Our target was a type II toxin-antitoxin system RelE/ParE family toxin from Pseudonocardiaceae.

Target sequence: MLAREWDYYTAPGGGSPVAKELQKVKLSEWEVGRLDALLDLVADGMARPNIDFKYLRDGVSEVLIDGRDRTFRLFYADLGGGPLLLALHFISKKRQVDKRALDLAVKRLREWTKRHS

Starting nanobody, numbered sequentially along its chain: QVQLQESGGGLVQAGGSLRLSCAASGHTSSIFAIGWFRQAPGKEREFVGAIKRRNGKTSYADSVKDRFTISRDNAKNTVYLEMNNLKPEDTAVYYCAALVSVLGNSRSADSYSYWGQGTQVTVSS

Predicted structure:
């Protein structure tokens, strides 16, 4: 089975907004380890639907990472037919999905797809 | 900051073997993965393989799969590239590089922040 690879959305000007979002959250070592383990599960096809990840809409899914005091969401697309998992948007949130965050992830996926079609 | 130094390059006959080393120093705890890349004259730098620091998971380019093996010695902060059954098309300068982002694409050179100077591998026919 072909292993999937994570990459992240890059803006048309070449910047990496997802990398900046990760830096801004200032993840602890424990939080980084948990995120990394979940990303490996998704890439290896071992992640459990509706437990480790959930499809939302318009090609966008999320990995939900429960921290002790906070919740993180990584919005991503599984670009079927190839090895790429594309990270779209990363946020820290206490409980529920922000509609604006999902809308941004969908917008980034559409912009990226148009440039790579 | 992270510094990387490759060693172990040289001249070898086709079918032979070499082991390259990548010694890391500086803020090595920030390293997420070590990647190996190579560049032959007149060609683009290409991915060879990578190893993740946390769990030792490896990946390889199709052209070297089954011939090359990446391993590590965490006590020495050193990653190795064992190259077996070498072919003239493996002739290149080999670079190691450090990826310091949990979401970087390990196969893309653009994802790597720190690079060694390179070591020459020449495979004679």
């Amino acid at each position: 089975m072909l292993a999937r690879e994570w990459d992240y959305y890059t803006a048309p000007g070449g910047g990496s907004p997802v990398a900046k979002e990760l830096q801004k959250v200032k993840l602890s070592e424990w939080e980084v380890g948990r995120l990394d383990a979940l990303l490996d599960l998704v890439a290896d096809g071992m992640a459990r639907p509706n437990i480790d990840f959930k499809y939302l809409r318009d090609g966008v899914s999320e990995v939900l990472i429960d921290g002790r005091d906070r919740t993180f969401r990584l919005f991503y697309a599984d670009l079927g037919g190839g090895p790429l998992l594309l990270a779209l948007h990363f946020i820290s949130k206490k409980r529920q999905v922000d509609k604006r965050a999902l809308d941004l992830a969908v917008k980034r996926l559409r912009e990226w797809t148009k440039r790579h079609s | 900051q992270v510094q990387l130094q490759e060693s172990g390059g040289g001249l070898v006959q086709a079918g032979g073997s070499l082991r390259l080393s990548c010694a890391a120093s500086g803020h090595t705890s920030s390293i997420f993965a070590i990647g190996w890349f190579r560049q032959a004259p007149g060609k683009e730098r290409e991915f060879v393989g990578a190893i993740k620091r946390r769990n030792g998971k490896t990946s390889y380019a199709d052209s070297v799969k089954d011939r090359f093996t990446i391993s590590r010695d965490n006590a020495k902060n050193t990653v190795y590239l064992e190259m077996n059954n070498l072919k003239p098309e493996d002739t290149a300068v080999y670079y190691c590089a450090a990826l310091v982002s949990v979401l970087g694409n390990s196969r893309s050179a653009d994802s790597y922040s720190y690079w060694g100077q390179g070591t020459q591998v020449t495979v004679s026919s």

All the structures and binding outcomes here came from computer predictions, not measurements.

## Step 1: Position 54

We began in the nanobody's CDR2 with R54Y, which ranked worse than the start. Arginine had lain against target D36 and A37 and formed salt bridges with D36 and D40. Tyrosine yielded no reliable pose, so the reason for the drop stayed open. We kept the start as the running best.

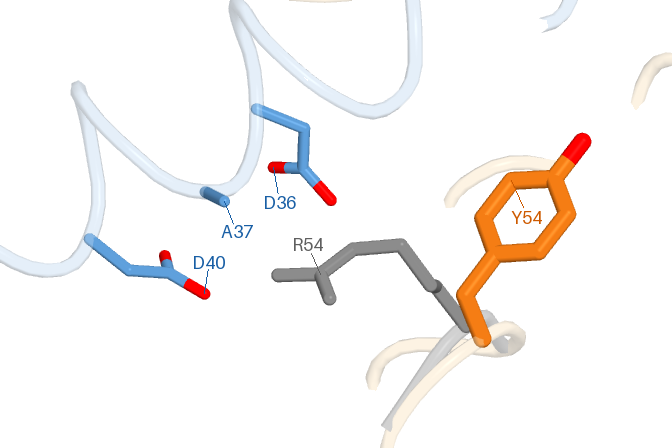
R54Y laid onto the earlier pose near target D36, A37 and D40, with the old side chain gray, the new one orange and target residues blue. Only one of the repeated predictions is pictured each time, with dashes for its possible hydrogen bonds; a bond that most other predictions lack is treated as absent in the text.

## Step 2: Position 103

In CDR3, L103V was predicted to be tolerated. Leucine had nestled among target Y8, L22, L39 and L74, whereas the shorter valine reached only Y8 and L22. This hydrophobic patch apparently accepted a smaller occupant, but with nothing gained, leucine stayed.

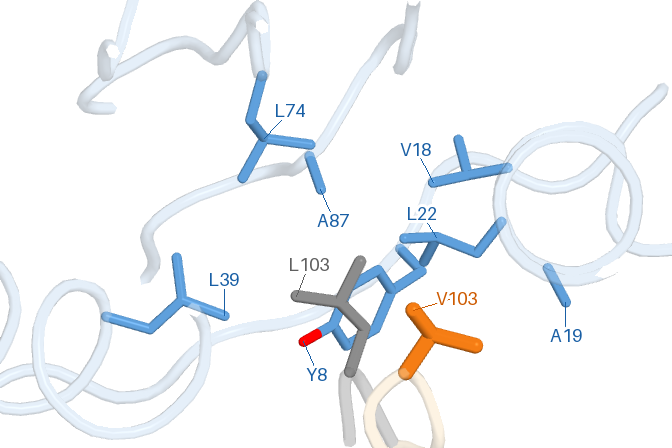
L103V among target Y8, L22, L39 and L74.

## Step 3: Position 102

Next door, V102F left the ranking about the same. Phenylalanine kept valine's contacts with target L22, L35 and D36 and added V32 and L39. However, binder L103 lost touch with L39 and L74, so the ring may simply have traded contacts with its neighbour. We left this swap behind.

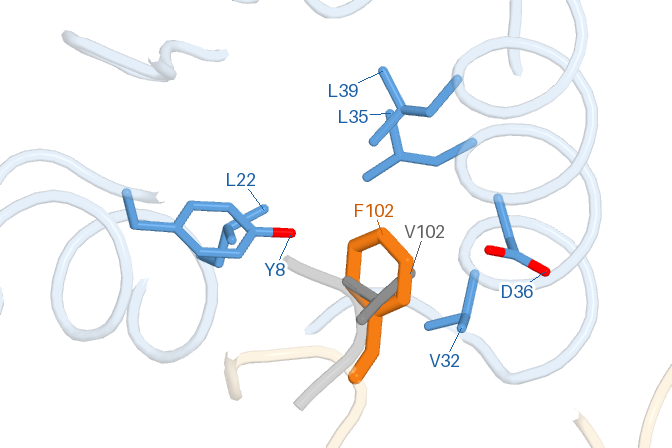
V102F beside target L22, V32, L35, D36 and L39.

## Step 4: Positions 54 and 107

With R54V+R107L, predicted affinity fell. Hydrophobic side chains replaced both the CDR2 arginine facing target D36 and D40 and the CDR3 arginine paired with target E5. No dependable pose emerged, and we could not divide the blame. Neither swap was kept.

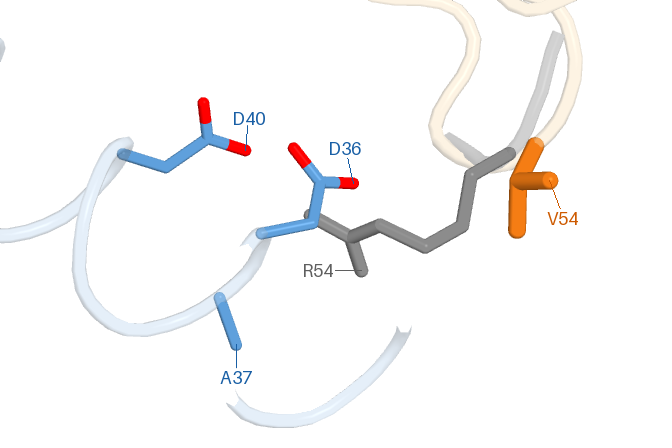
R54V laid onto the earlier pose near target D36, A37 and D40.

## Step 5: Position 54

R54P also ranked below the start, which remained the running best. Proline removed the arginine that had reached target D36 and D40, and its ring restricts the backbone. It may have distorted CDR2, though the pose was too uncertain to tell.

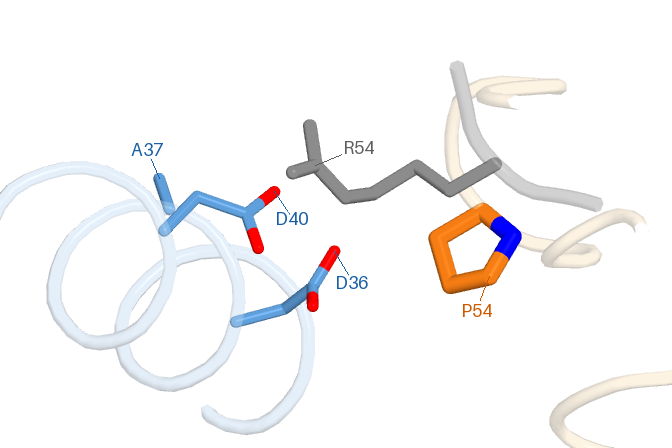
R54P with target D36, A37 and D40.

## Step 6: Position 111

S111R, in CDR3, was predicted to be advantageous. Serine had made no lasting contact, but arginine formed a salt bridge with target D7 and leaned against Y8. Elsewhere, binder N105 gained a backbone hydrogen bond to D7, and binder R53 paired with target E29. A long, positive side chain plausibly suited this acidic and aromatic spot. This became the running best.

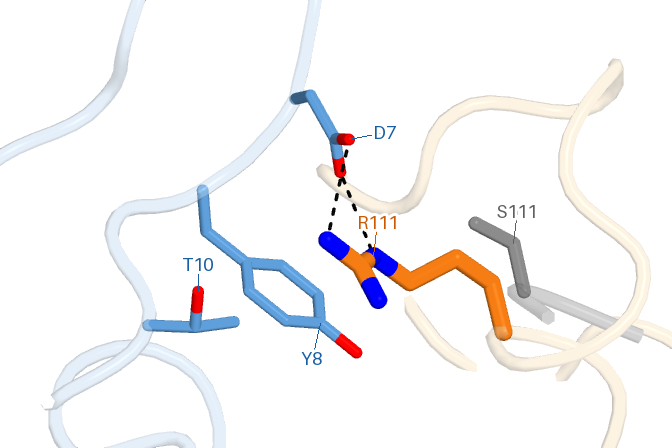
S111R near target D7, Y8 and T10.

## Step 7: Position 52

Back in CDR2, K52N sent predicted affinity sharply down. Lysine had bridged target D36 and D40, which lie a helical turn apart. Asparagine is shorter and neutral, and the variant had no trustworthy pose. We inferred that this position needed lysine's charge or reach, and retained it.

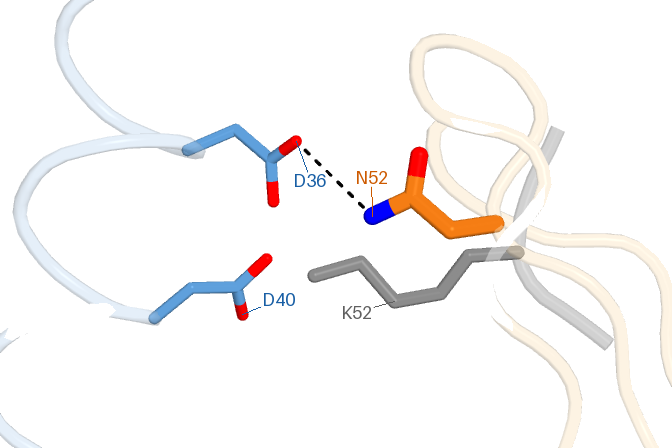
K52N with target D36 and D40.

## Step 8: Positions 54 and 57

The CDR2 pair R54A+K57D ranked far worse and was dropped. R54 had formed salt bridges with target D36 and D40, and K57 with D44. Aspartate at 57 could have been repelled by that acidic stretch, but with simultaneous swaps and no convincing pose, this remained a guess.

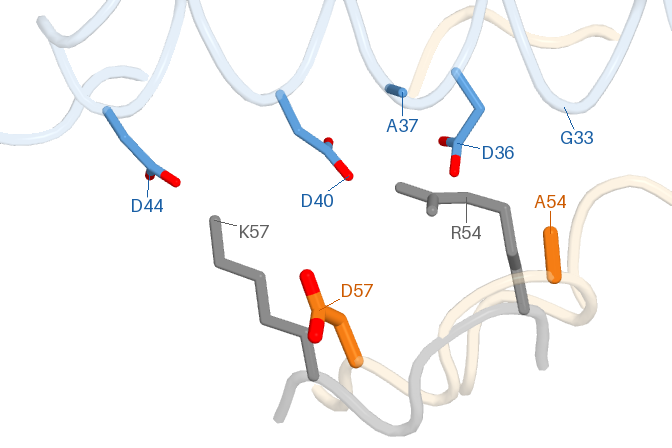
R54A+K57D with target D36, D40 and D44.

## Step 9: Positions 32 and 103

F32Y+L103I made no real difference to the ranking. In CDR1, tyrosine still rested on target D36 and added a hydrogen bond to it. Isoleucine held on to target L22, L39, L74 and A87, exchanging W6 for Y8. Binder N105 and S106 gained hydrogen bonds to target W6 and E5, while binder R54 lost its bridge to D40. These conservative swaps seemed to balance out, and the running best stood.

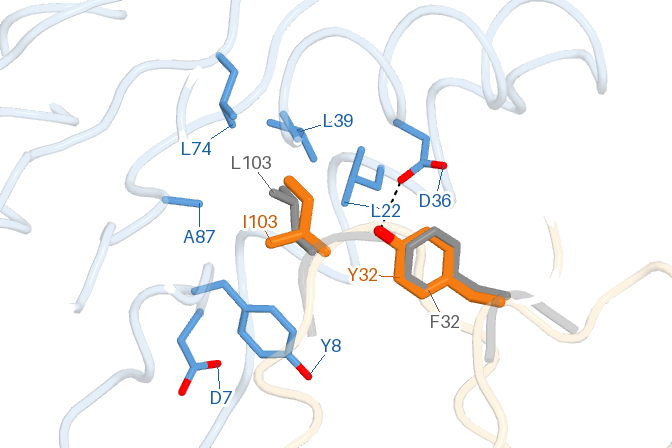
F32Y+L103I with target Y8, L22, D36, L39, L74 and A87.

## Step 10: Positions 32 and 54

F32N+R54V was predicted to be damaging. Asparagine gave up phenylalanine's packing on target D36 and only grazed target V32. Valine merely brushed the helix where arginine had been, and binder V102 lost contact with target L22 and D36. The interface appeared to loosen, though we could not pin that on either swap. Both were discarded.

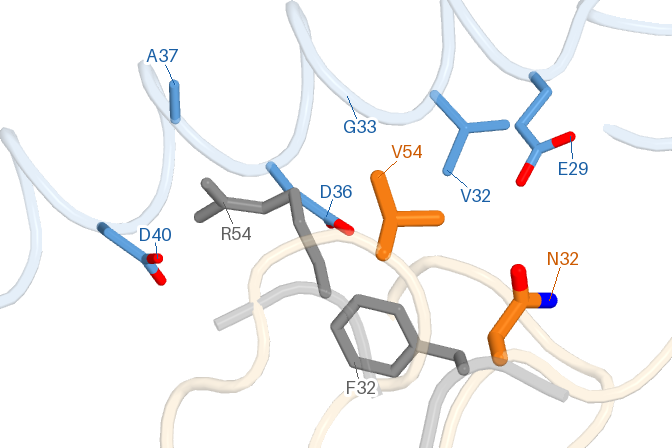
F32N+R54V along target E29, V32, G33, D36 and D40.

## Step 11: Position 101

Predicted affinity rose with S101N in CDR3. Serine had only skimmed target Y8 and L22, whereas asparagine packed against Y8. Binder L103 shifted from target W6 to Y8, and binder N105 gained a hydrogen bond between its backbone and that of W6. The slightly larger side chain may have seated the loop better against the target's strand. We carried it forward alongside R111.

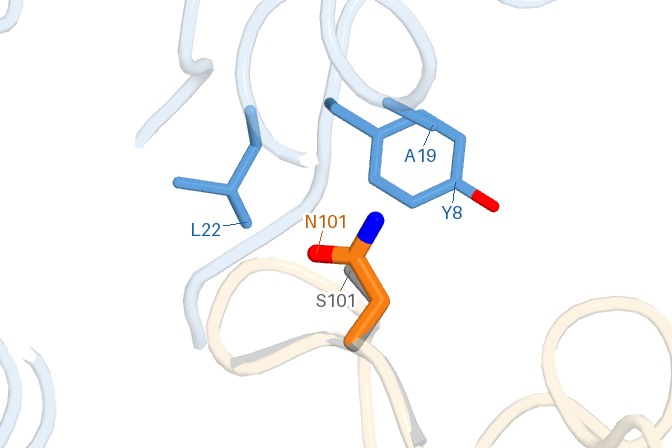
S101N near target Y8, A19 and L22.

## Step 12: Position 104

G104A ranked level with the running best. This CDR3 glycine had lightly touched target W6, D7 and Y8, and alanine's methyl group now packed on Y8. Meanwhile, binder L103 lost Y8 and binder R54 lost its bridge to D40. There seemed to be room for a methyl, but we kept glycine.

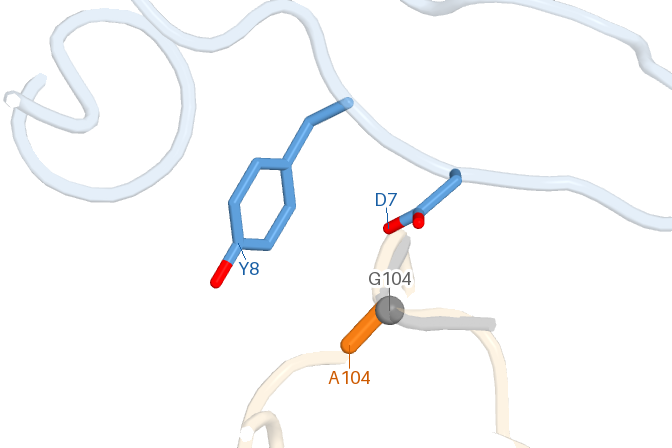
G104A beside target D7 and Y8.

## Step 13: Position 29

In CDR1, S29T left predicted affinity essentially unchanged. Both serine and threonine made only glancing contact with target E29, so the extra methyl probably had little to act on. The swap was not adopted.

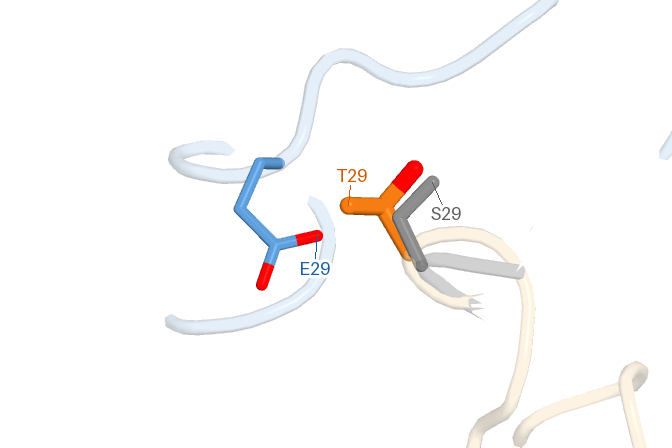
S29T near target E29.

## Step 14: Positions 108 and 111

S108R+R111N ranked far below the running best. Within CDR3, the previously unengaged position 108 took over the salt bridge to target D7. Asparagine at 111 scarcely reached D7 and no longer packed on Y8, and binder N105 lost its backbone hydrogen bond to D7. Together with step 6, this suggested that where the arginine sat mattered, beyond its charge. R111 stayed.

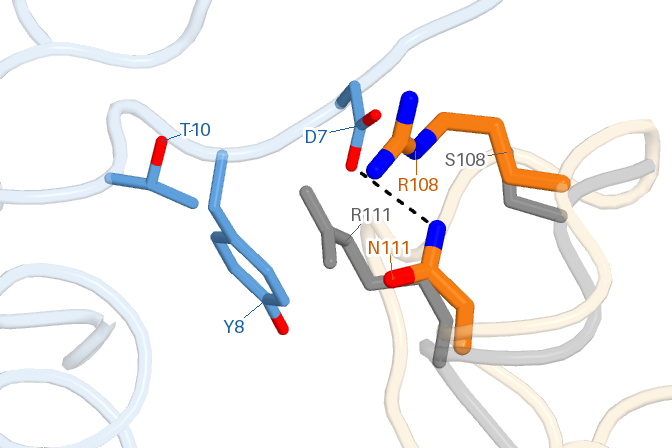
S108R+R111N near target D7, Y8 and T10.

## Step 15: Position 103

L103P was predicted to be severely damaging. Leucine had filled the patch of target Y8, L22, L39, L74 and A87. With proline, the pose shifted: the residue lay on L35 and D36 and made a backbone hydrogen bond to Y8. Binder F32, N101 and V102 lost their packing on target D36, Y8 and L35, respectively. Since valine and isoleucine had been tolerated, proline's backbone constraint was the likelier culprit than its size. We kept leucine.

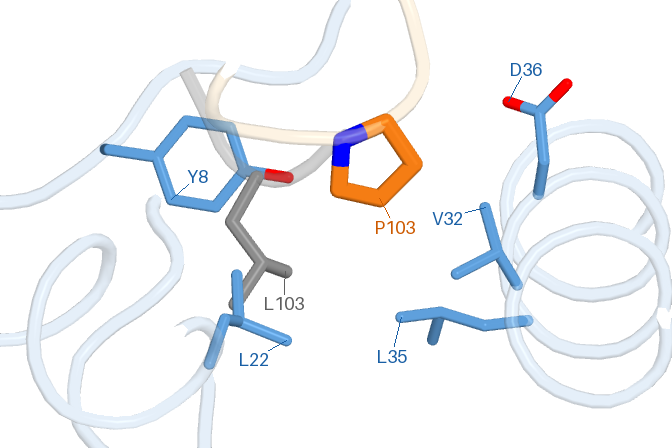
L103P, with the old binder laid onto the new pose, near target Y8, L22, L35 and D36.

## Step 16: Position 104

With G104V, predicted affinity fell steeply. Valine packed on target Y8, as alanine had, but binder N105 lost its backbone hydrogen bond to D7, binder R111 came off Y8, and binder R54 lost its bridge to D40. A branched side chain was probably too bulky this close to the strand. The running best was unchanged.

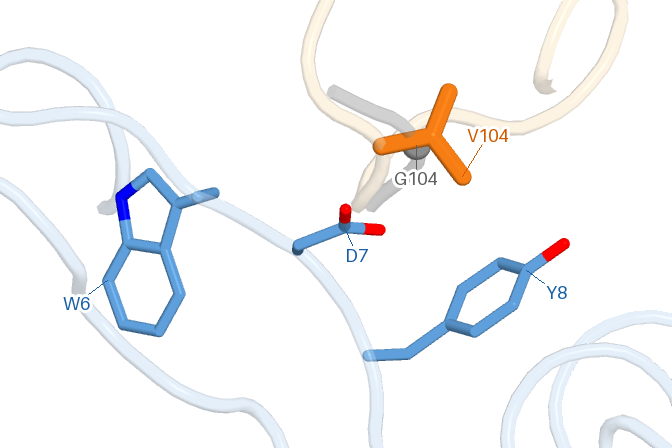
G104V beside target W6, D7 and Y8.

## Step 17: Positions 54 and 104

R54G+G104A ranked better and became the running best. Glycine gave up arginine's salt bridges to target D36 and D40 and made no stable contact. Alanine packed on target Y8 as binder L103 left it, and binder F32 gained target V32.

Because G104A alone had been neutral, the gain pointed to R54G, at least in alanine's company. The contacts did not explain it. Perhaps glycine let CDR2 adopt a shape that the other replacements could not; evidently, arginine's salt bridges were dispensable here.

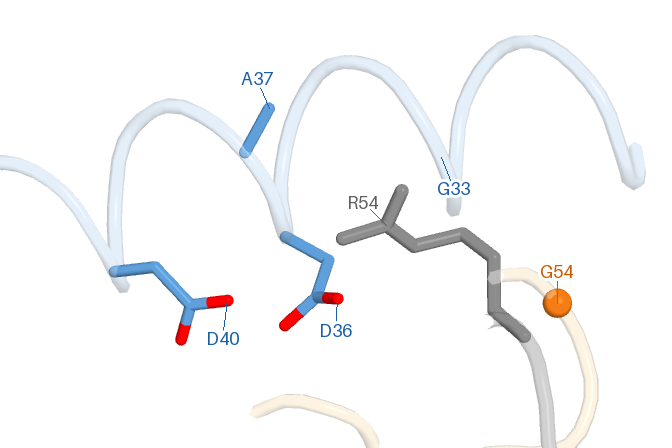
R54G near target G33, D36, A37 and D40.

## Step 18: Positions 32 and 107

F32M+R107H ranked far worse and was rejected. Methionine kept phenylalanine's contact with target V32 but lost D36. Histidine, shorter than arginine and mostly neutral, lost the salt bridge to target E5 and hardly touched it. Binder K57 also lost a bridge to target D40. Either swap could have driven the fall.

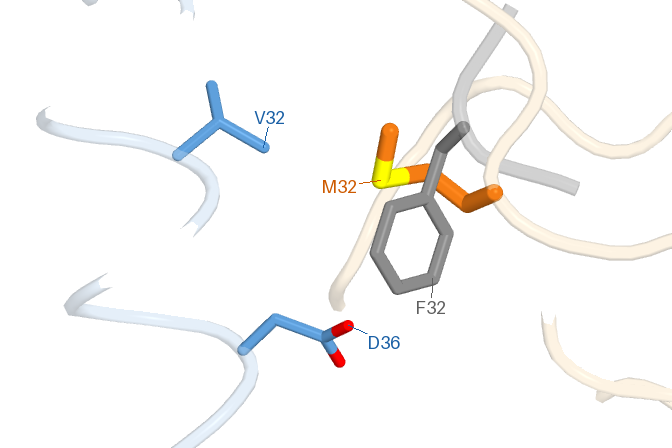
F32M near target V32 and D36.

## What the predictions favored

The overall best came from step 17 and carried R54G+S101N+G104A+S111R. It ranked far better than the start, with a confidently predicted interface.

Final sequence: QVQLQESGGGLVQAGGSLRLSCAASGHTSSIFAIGWFRQAPGKEREFVGAIKRGNGKTSYADSVKDRFTISRDNAKNTVYLEMNNLKPEDTAVYYCAALVNVLANSRSADRYSYWGQGTQVTVSS

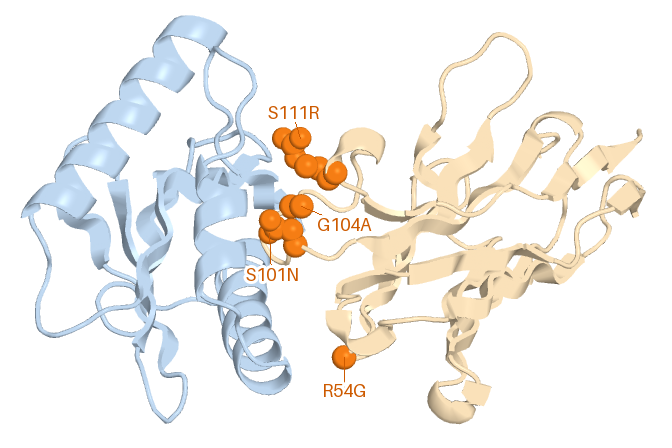
The final complex, with the target pale blue, the binder pale orange and side chains that differ from the start as orange spheres.

So what did this target want? The predictions favored long, positive side chains facing its acids: binder K52 at target D36 and D40, K57 at D40 and D44, R53 at E29, R107 at E5, and R111 at D7. Single swaps supported K52 and R111 most directly. Position 54 was the exception, since the best design had glycine there.

They also favored hydrophobic side chains at binder 102 and 103, covering target L22, L35, L39, L74 and A87, with some latitude in size, and an aromatic ring at binder 32 against target D36. Along the target's W6 to Y8 strand, they favored asparagine at 101, glycine or alanine at 104, and intact backbone hydrogen bonds from N105.

The swaps to avoid, by these predictions, were asparagine at 52, tyrosine or proline at 54, proline at 103 and valine at 104. Moving the arginine from 111 to 108 also fared badly, as did the combinations that removed K57, R107 or the ring at 32.